Editing a minibinder against a DUF7684 family protein

The target was a DUF7684 family protein from Gammaproteobacteria.

Target sequence: MRNQKVVLVTQSNYSADSDELLLKILEDGARLICITGVDCSTWEEVIDELVVGDGSQVLDVITTSHPNESELEVVEFARCCSFVASSSVNIVRI

Starting binder sequence: DSEQKAEKIAEKIKEILIENGVKNFRVKYYLYPNGNFEIIIIMRPPGKNPTILSFLPGSEEPDEIVEAIEKETGQPDLSQIRDAIEEVLSQ

A model of the two together, with the target as the first chain:
């Protein structure tokens, strides 16, 4: 399960052009998405809305935002988080 | 109304954890279109791996999340959280 833990490193403010990639992350089986970087709380909010959708098929995904942490600290958070048993972390830059 | 309940529960959990000296946590909630909500507690307990706890009213009893928080934080008695959840849900 290589895609269950994702660290999303955001390099710009949220834009709807990114929704296709966000949906692909979710479709690939993400269970934990840890977000750091520019505007990370907005990115978290948007992904939470995608997770809930219209409520008919809510995805089993939890998001966290890490505005004051280095990329390495966030990867370690994700790697060690017991919510998902896998220690494999996929880093996505957006 | 369900947003008000979720917000009140999340705020009460945060207040009680702070009063008991618990650090390095975040409480958030999800609102569902069917009127349900879920409380999410993200925790970094000292000396332990980070963890995430969830509470979905109607699917879980308040004591279940209280016991989980007590286990993760080492706090012996967080029954105030159960009382706060039950009070809000009774409204």
């Amino acid at each position: 399960m290589r895609n269950q833990k994702v660290v999303l490193v955001t390099q710009s403010n949220y834009s709807a052009d990114s929704d296709e990639l966000l949906l692909k992350i979710l479709e690939d089986g993400a269970r934990l998405i840890c977000i750091t970087g520019v505007d990370c709380s907005t990115w978290e909010e948007v992904i939470d809305e995608l997770v809930v959708g219209d409520g008919s098929q809510v995805l089993d995904v939890i998001t966290t935002s890490h505005p004051n942490e280095s990329e390495l600290e966030v990867v370690e958070f994700a790697r060690c988080c017991s919510f998902v048993a896998s220690s494999s972390v996929n880093i996505v830059r957006i | 109304d369900s947003e008000q309940k979720a917000e009140k529960i999340a705020e009460k959990i945060k207040e009680i954890l702070i009063e008991n000296g618990v650090k390095n946590f975040r409480v958030k909630y999800y609102l569902y279109p069917n009127g349900n909500f879920e409380i999410i507690i993200i925790m970094r307990p000292p000396g332990k791996n980070p963890t995430i706890l969830s509470f979905l009213p109607g699917s879980e009893e308040p004591d279940e999340i209280v016991e989980a928080i007590e286990k993760e934080t080492g706090q012996p008695d967080l029954s105030q959280i159960r009382d706060a959840i039950e009070e809000v849900l009774s409204q």

Every complex described here was modelled, so the structures and the binding outcomes drawn from them are predictions rather than measurements.

The first mutant, R26K, was predicted to be deleterious relative to the starting design. Arg26, on the binder's first strand, had formed a salt bridge with target Glu44 and a hydrogen bond to target Ser65. Lysine kept the charge but only grazed Ser65, suggesting that in this setting its shorter reach and single amino group made it a poor substitute. The starting sequence remained the working design.

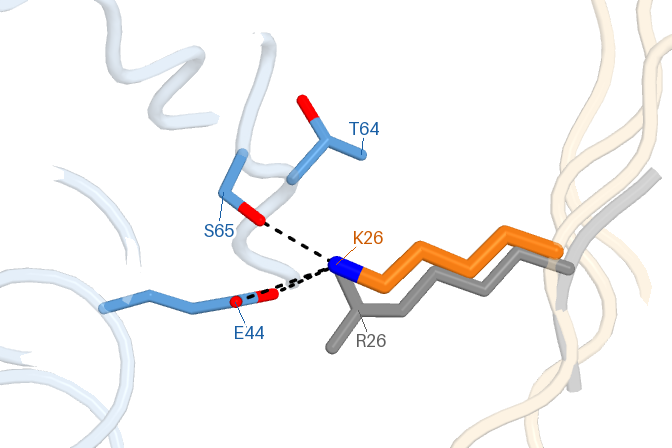
R26K is shown with the old side chain in gray, the new one in orange, and target Glu44, Thr64 and Ser65 in blue. Dashes in these pictures mark polar contacts in a single prediction; the text goes by what most predictions agree on, which may be fewer bonds.

K28E/T51N was predicted to be strongly deleterious. Binder Lys28, on the first strand, had paired with target Glu44 and Asp48 and hydrogen-bonded to the backbone and side chain of target Thr63, while Thr51, on the binder's third strand, had bonded to target Ser82. The mutant could not be placed reliably. Repulsion between the new glutamate and the two acids was a plausible cause, although the edits were not separated.

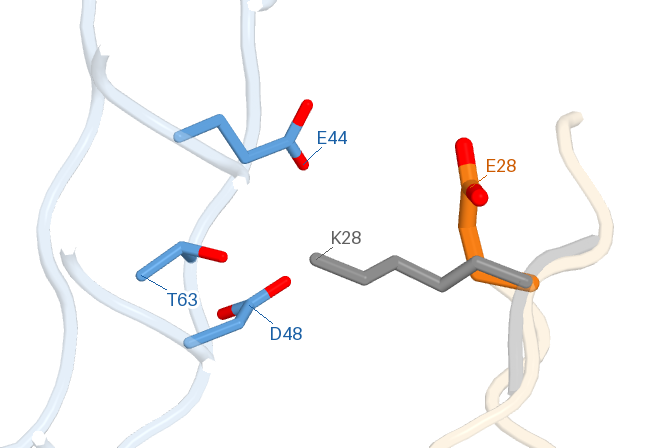
K28E is overlaid on the earlier design's pose beside target Glu44, Asp48 and Thr63.

For K28R/N49Y, the predicted effect was also strongly deleterious. Asn49, in a binder loop, had rested against target Cys80, but no dependable complex emerged to show the new contacts. Keeping a positive charge at binder position 28 was not enough here, and either larger side chain might have fitted badly.

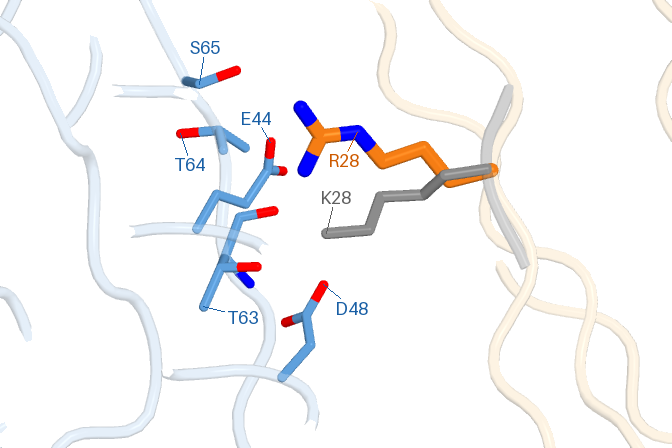
K28R is superimposed on the earlier pose with target Glu44, Asp48, Thr63, Thr64 and Ser65.

R26E/Y30F was predicted to be deleterious. Tyr30, on the binder's first strand, had lain against target Asp48 and hydrogen-bonded to it and to the target's Thr63 backbone. The binder now sat differently, its Phe30 against target Arg31, Asp60, Ile62 and Phe83 and its Glu26 without a lasting partner. Losing the tyrosine hydroxyl and the arginine together may have removed polar links that fixed its orientation.

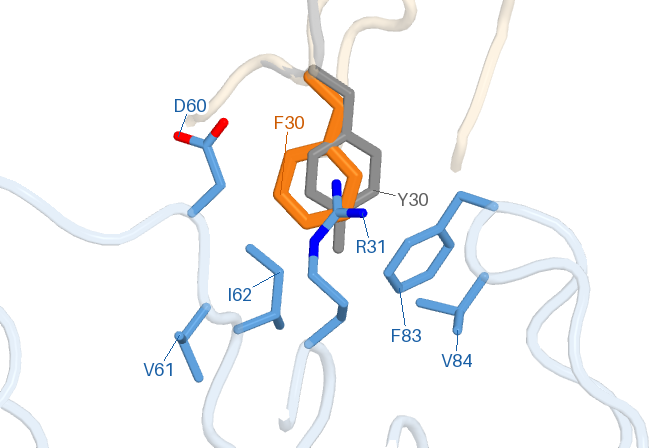
Y30F is shown near target Arg31, Asp60, Ile62 and Phe83, with the old binder laid onto the new pose.

T51D was predicted to be beneficial. Where the binder's threonine had hydrogen-bonded to target Ser82, aspartate lay against that serine and bonded to the backbone of target Phe83. A carboxylate is a good acceptor for a backbone amide, which may have secured this edge of the interface. The mutant became the working design.

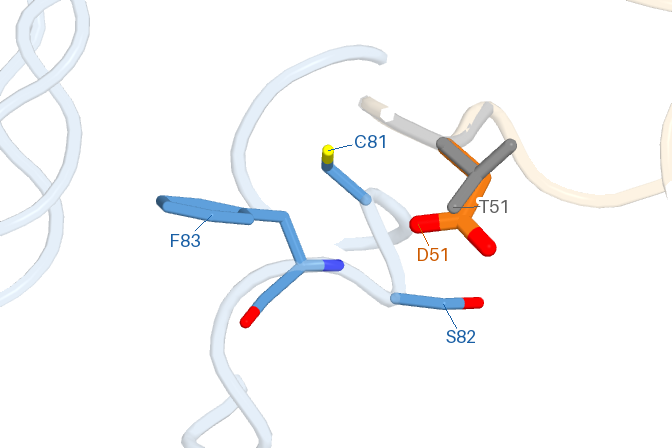
T51D appears beside target Cys81, Ser82 and Phe83.

D83E, in the binder's third helix, was predicted to be neutral. Neither acid made a persistent contact with the target, so the extra methylene presumably had little to influence. The edit was not kept.

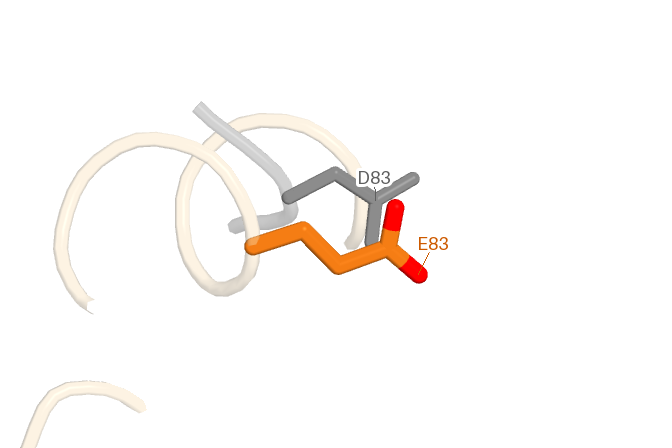
D83E is shown with no target residue close enough to be drawn.

The pair I40S/R44P was predicted to be strongly deleterious. Ile40, on the binder's second strand, had touched target Ile62, and serine lost this hydrophobic contact. The binder's loop residue Arg44 had paired with target Glu69 and leaned on target Phe77; proline met target Phe77, Cys80 and Cys81 but offered no charge. Binder Arg26 left target Glu44 for new contacts with target Thr64, Ser65 and His66. Binder Tyr30 lost its hydrogen bond to target Asp48, and binder Asn49 parted from target Cys80. Neither edit alone could be blamed for this broad disturbance.

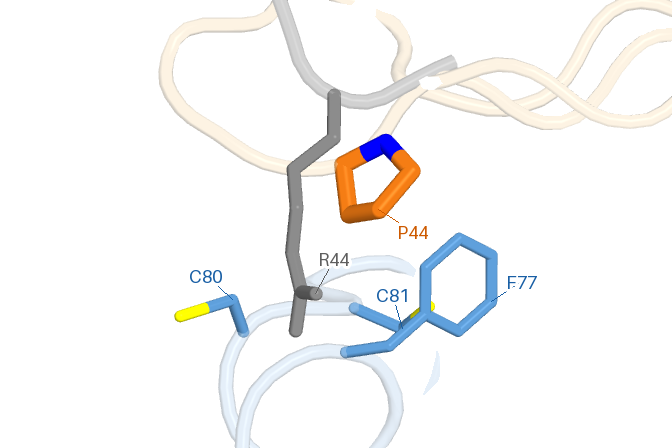
R44P is shown with target Phe77, Cys80 and Cys81, with the old binder laid onto the new pose.

Prediction likewise marked K28M/N49S as strongly deleterious, and the mutant had no trustworthy placement. Methionine resembles lysine in size but cannot form its salt bridges, which may explain the result, though shortening binder Asn49 could also have contributed.

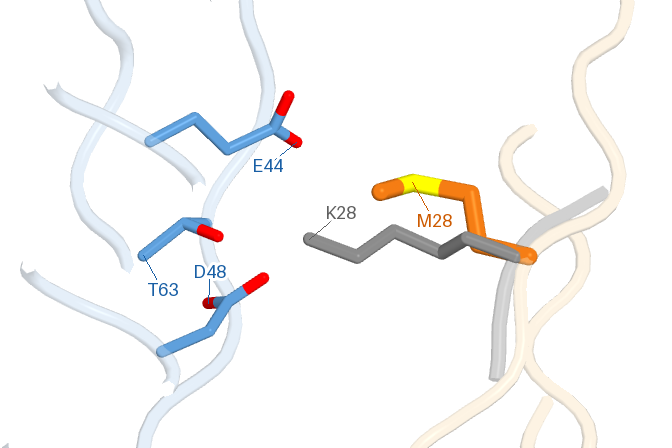
K28M is overlaid on the earlier pose near target Glu44, Asp48 and Thr63.

K28Q/Y30I was predicted to be strongly deleterious. In the working design, binder Lys28 and Tyr30 both engaged target Asp48, and the tyrosine also bonded to the backbone of target Val61. The mutant's position was uncertain, perhaps because an uncharged amide and a branched hydrocarbon could not satisfy the target's acidic patch.

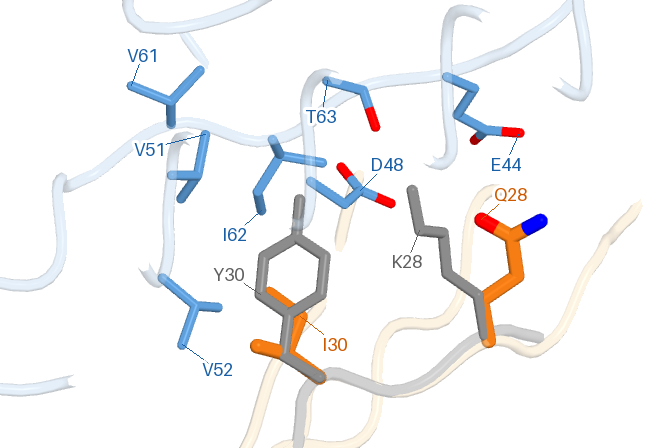
K28Q/Y30I is laid onto the earlier pose among target residues including Glu44, Asp48, Val61 and Thr63.

The single edit N49H was predicted to be strongly deleterious. Histidine touched target Cys80, as asparagine had. Binder Pro33 traded target Asp54 for Val52, and binder Asp51 hydrogen-bonded to target Ser82 instead of resting against it. These small shifts did not explain so large an effect.

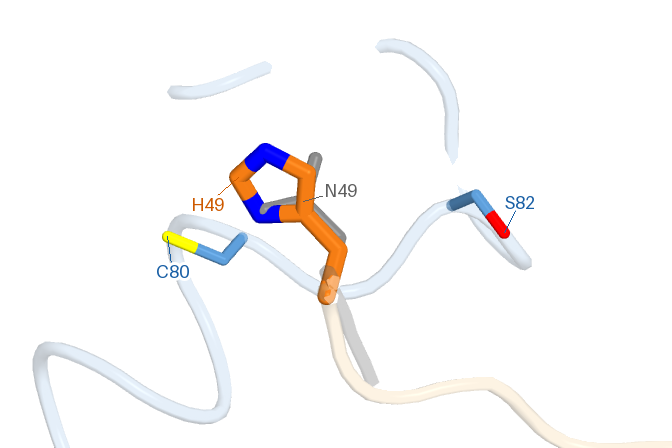
N49H is shown next to target Cys80 and Ser82.

N24D/Y30R was predicted to be strongly beneficial. Binder position 24, in a loop, had no stable target contact before or after. At binder position 30, arginine preserved the bond to the target's Val61 backbone, replaced the hydrogen bond to target Asp48 with a salt bridge, and lay along Asp48 and target Val52. Binder Ile42 also gained contact with target Phe77. Arginine's aliphatic stem and charged tip seemed well suited to an acid beside a hydrophobic residue, although this mutant could not apportion the credit. Both edits joined T51D in the working design.

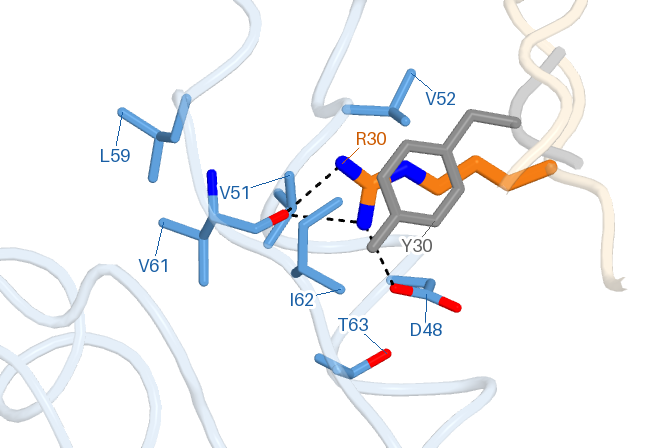
Y30R is shown among target residues including Asp48, Val52 and Val61.

Against this working design, R26S was predicted to be neutral and was not retained. Serine gave up the links to target Glu44 and Ser65 without evident cost. Binder Arg30 may have made them dispensable, but the contacts did not establish why lysine had fared worse earlier.

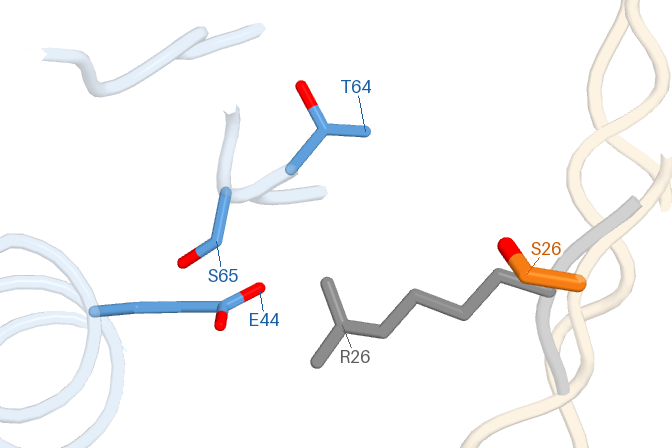
R26S appears with target Glu44, Thr64 and Ser65.

The reversion R30Y was predicted to be deleterious. Tyrosine still touched target Asp48 and Val52 and bonded to the target's Val61 backbone, but the salt bridge became a hydrogen bond, and binder Ile42 lost target Phe77. Because binder Asp24 stayed, this comparison isolated a contribution from Arg30, probably through its charge, without excluding some help from N24D.

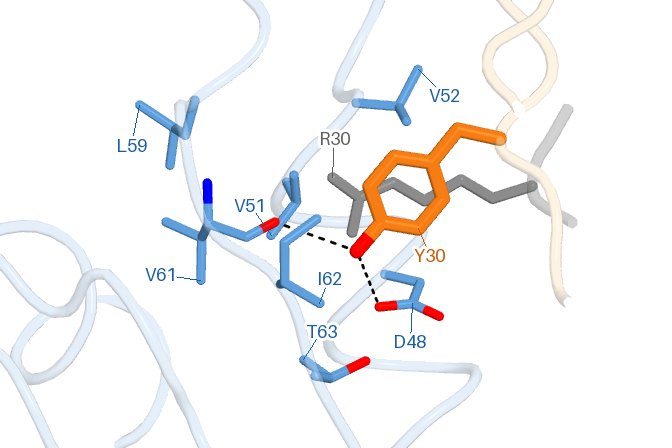
R30Y is shown among target residues including Asp48, Val52 and Val61.

A charge reversal, R44E, was predicted to be neutral. The binder's new glutamate stayed against target Phe77 but brought a like charge near target Glu69. Meanwhile, binder Arg26 lost its bridge to target Glu44 and switched to the backbone of target Ser65. The bridge to Glu69 thus appeared expendable, possibly because water screened the charges. The working design kept arginine.

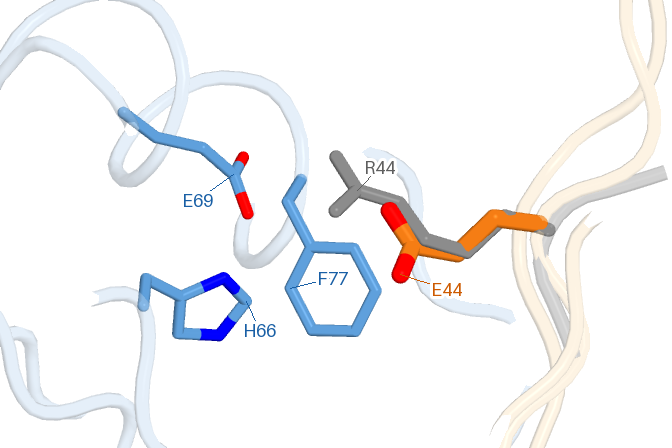
R44E is shown beside target His66, Glu69 and Phe77.

R26E, now made alone, was also predicted to be neutral and was left out. Glutamate found no lasting partner, binder Lys28 lost its bridge to target Asp48, and binder Arg30 no longer lay against that acid, though it kept its own bridge. This supported the inference that position 26 mattered little once Arg30 was present.

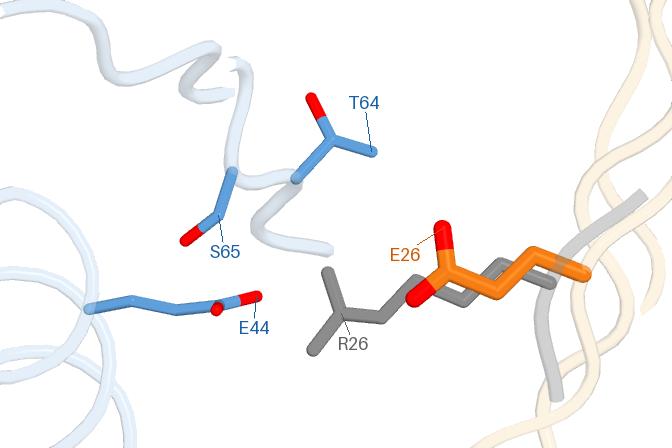
R26E appears with target Glu44, Thr64 and Ser65.

R44L/P50I was predicted to be strongly deleterious. Leucine retained contact with target Phe77 but lost target Glu69. The binder's loop residue Pro50 had nestled against target Phe77, Cys80 and Cys81 and made a backbone-to-backbone hydrogen bond with target Ser82. Isoleucine still touched Phe77 and Cys81, but the backbone bond moved to Cys80. Binder Arg26 shifted toward target Glu69 and the Ser65 backbone, and binder Pro33 lost target Gly55. Since binder position 44 had tolerated glutamate, loss of the loop-stiffening proline was the likelier cause, though it was not isolated.

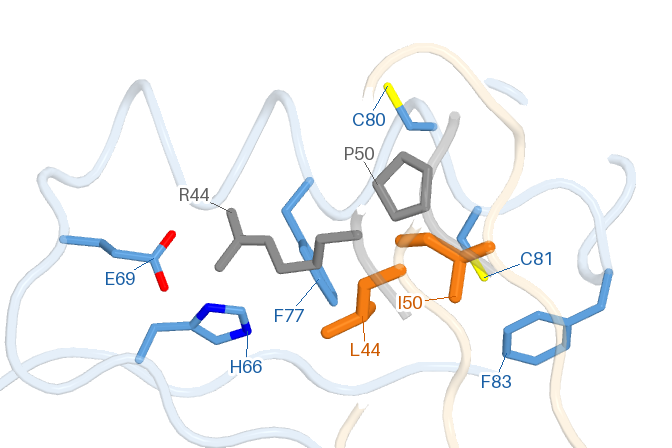
R44L/P50I is shown with target His66, Glu69, Phe77, Cys80, Cys81 and Phe83.

The best design overall carried N24D/Y30R/T51D, a combination predicted to be strongly beneficial relative to the start, and its interface was modelled with confidence.

Final binder sequence: DSEQKAEKIAEKIKEILIENGVKDFRVKYRLYPNGNFEIIIIMRPPGKNPDILSFLPGSEEPDEIVEAIEKETGQPDLSQIRDAIEEVLSQ

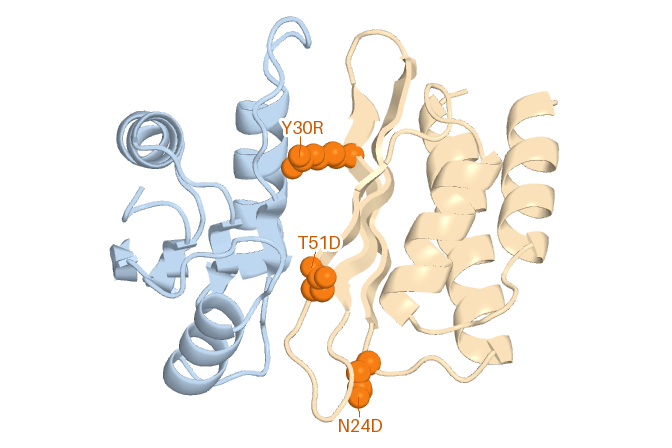
The whole final complex is shown with the target in pale blue, the binder in pale orange and the N24D/Y30R/T51D side chains as orange spheres.

Against this target, the predictions favored positively charged hydrogen-bond donors on the binder's first strand. Lysine at position 28 served target Glu44, Asp48 and Thr63, while arginine at 30 served target Asp48, Val52 and the Val61 backbone. They also favored aspartate at binder position 51, facing the target's Phe83 backbone, with Asn49 and Pro50 retained in the preceding binder loop. Hydrophobic contacts completed the interface: binder Tyr32 met target Val52 and Val58, and binder Ile40, Ile42 and Ile52 covered the surface around target Ile62, Phe77 and Phe83, although none of these four was edited alone.

The predictions disfavored histidine at binder position 49, a return to tyrosine at 30 and, in the starting design, lysine at 26. Every mutant that replaced binder Lys28, Ile40 or Pro50 fared much worse, always with a second edit present. The salt bridges from binder positions 26 and 44 could be given up in the final design, so the charges most worth preserving appeared to be those directed at the patch around target Asp48.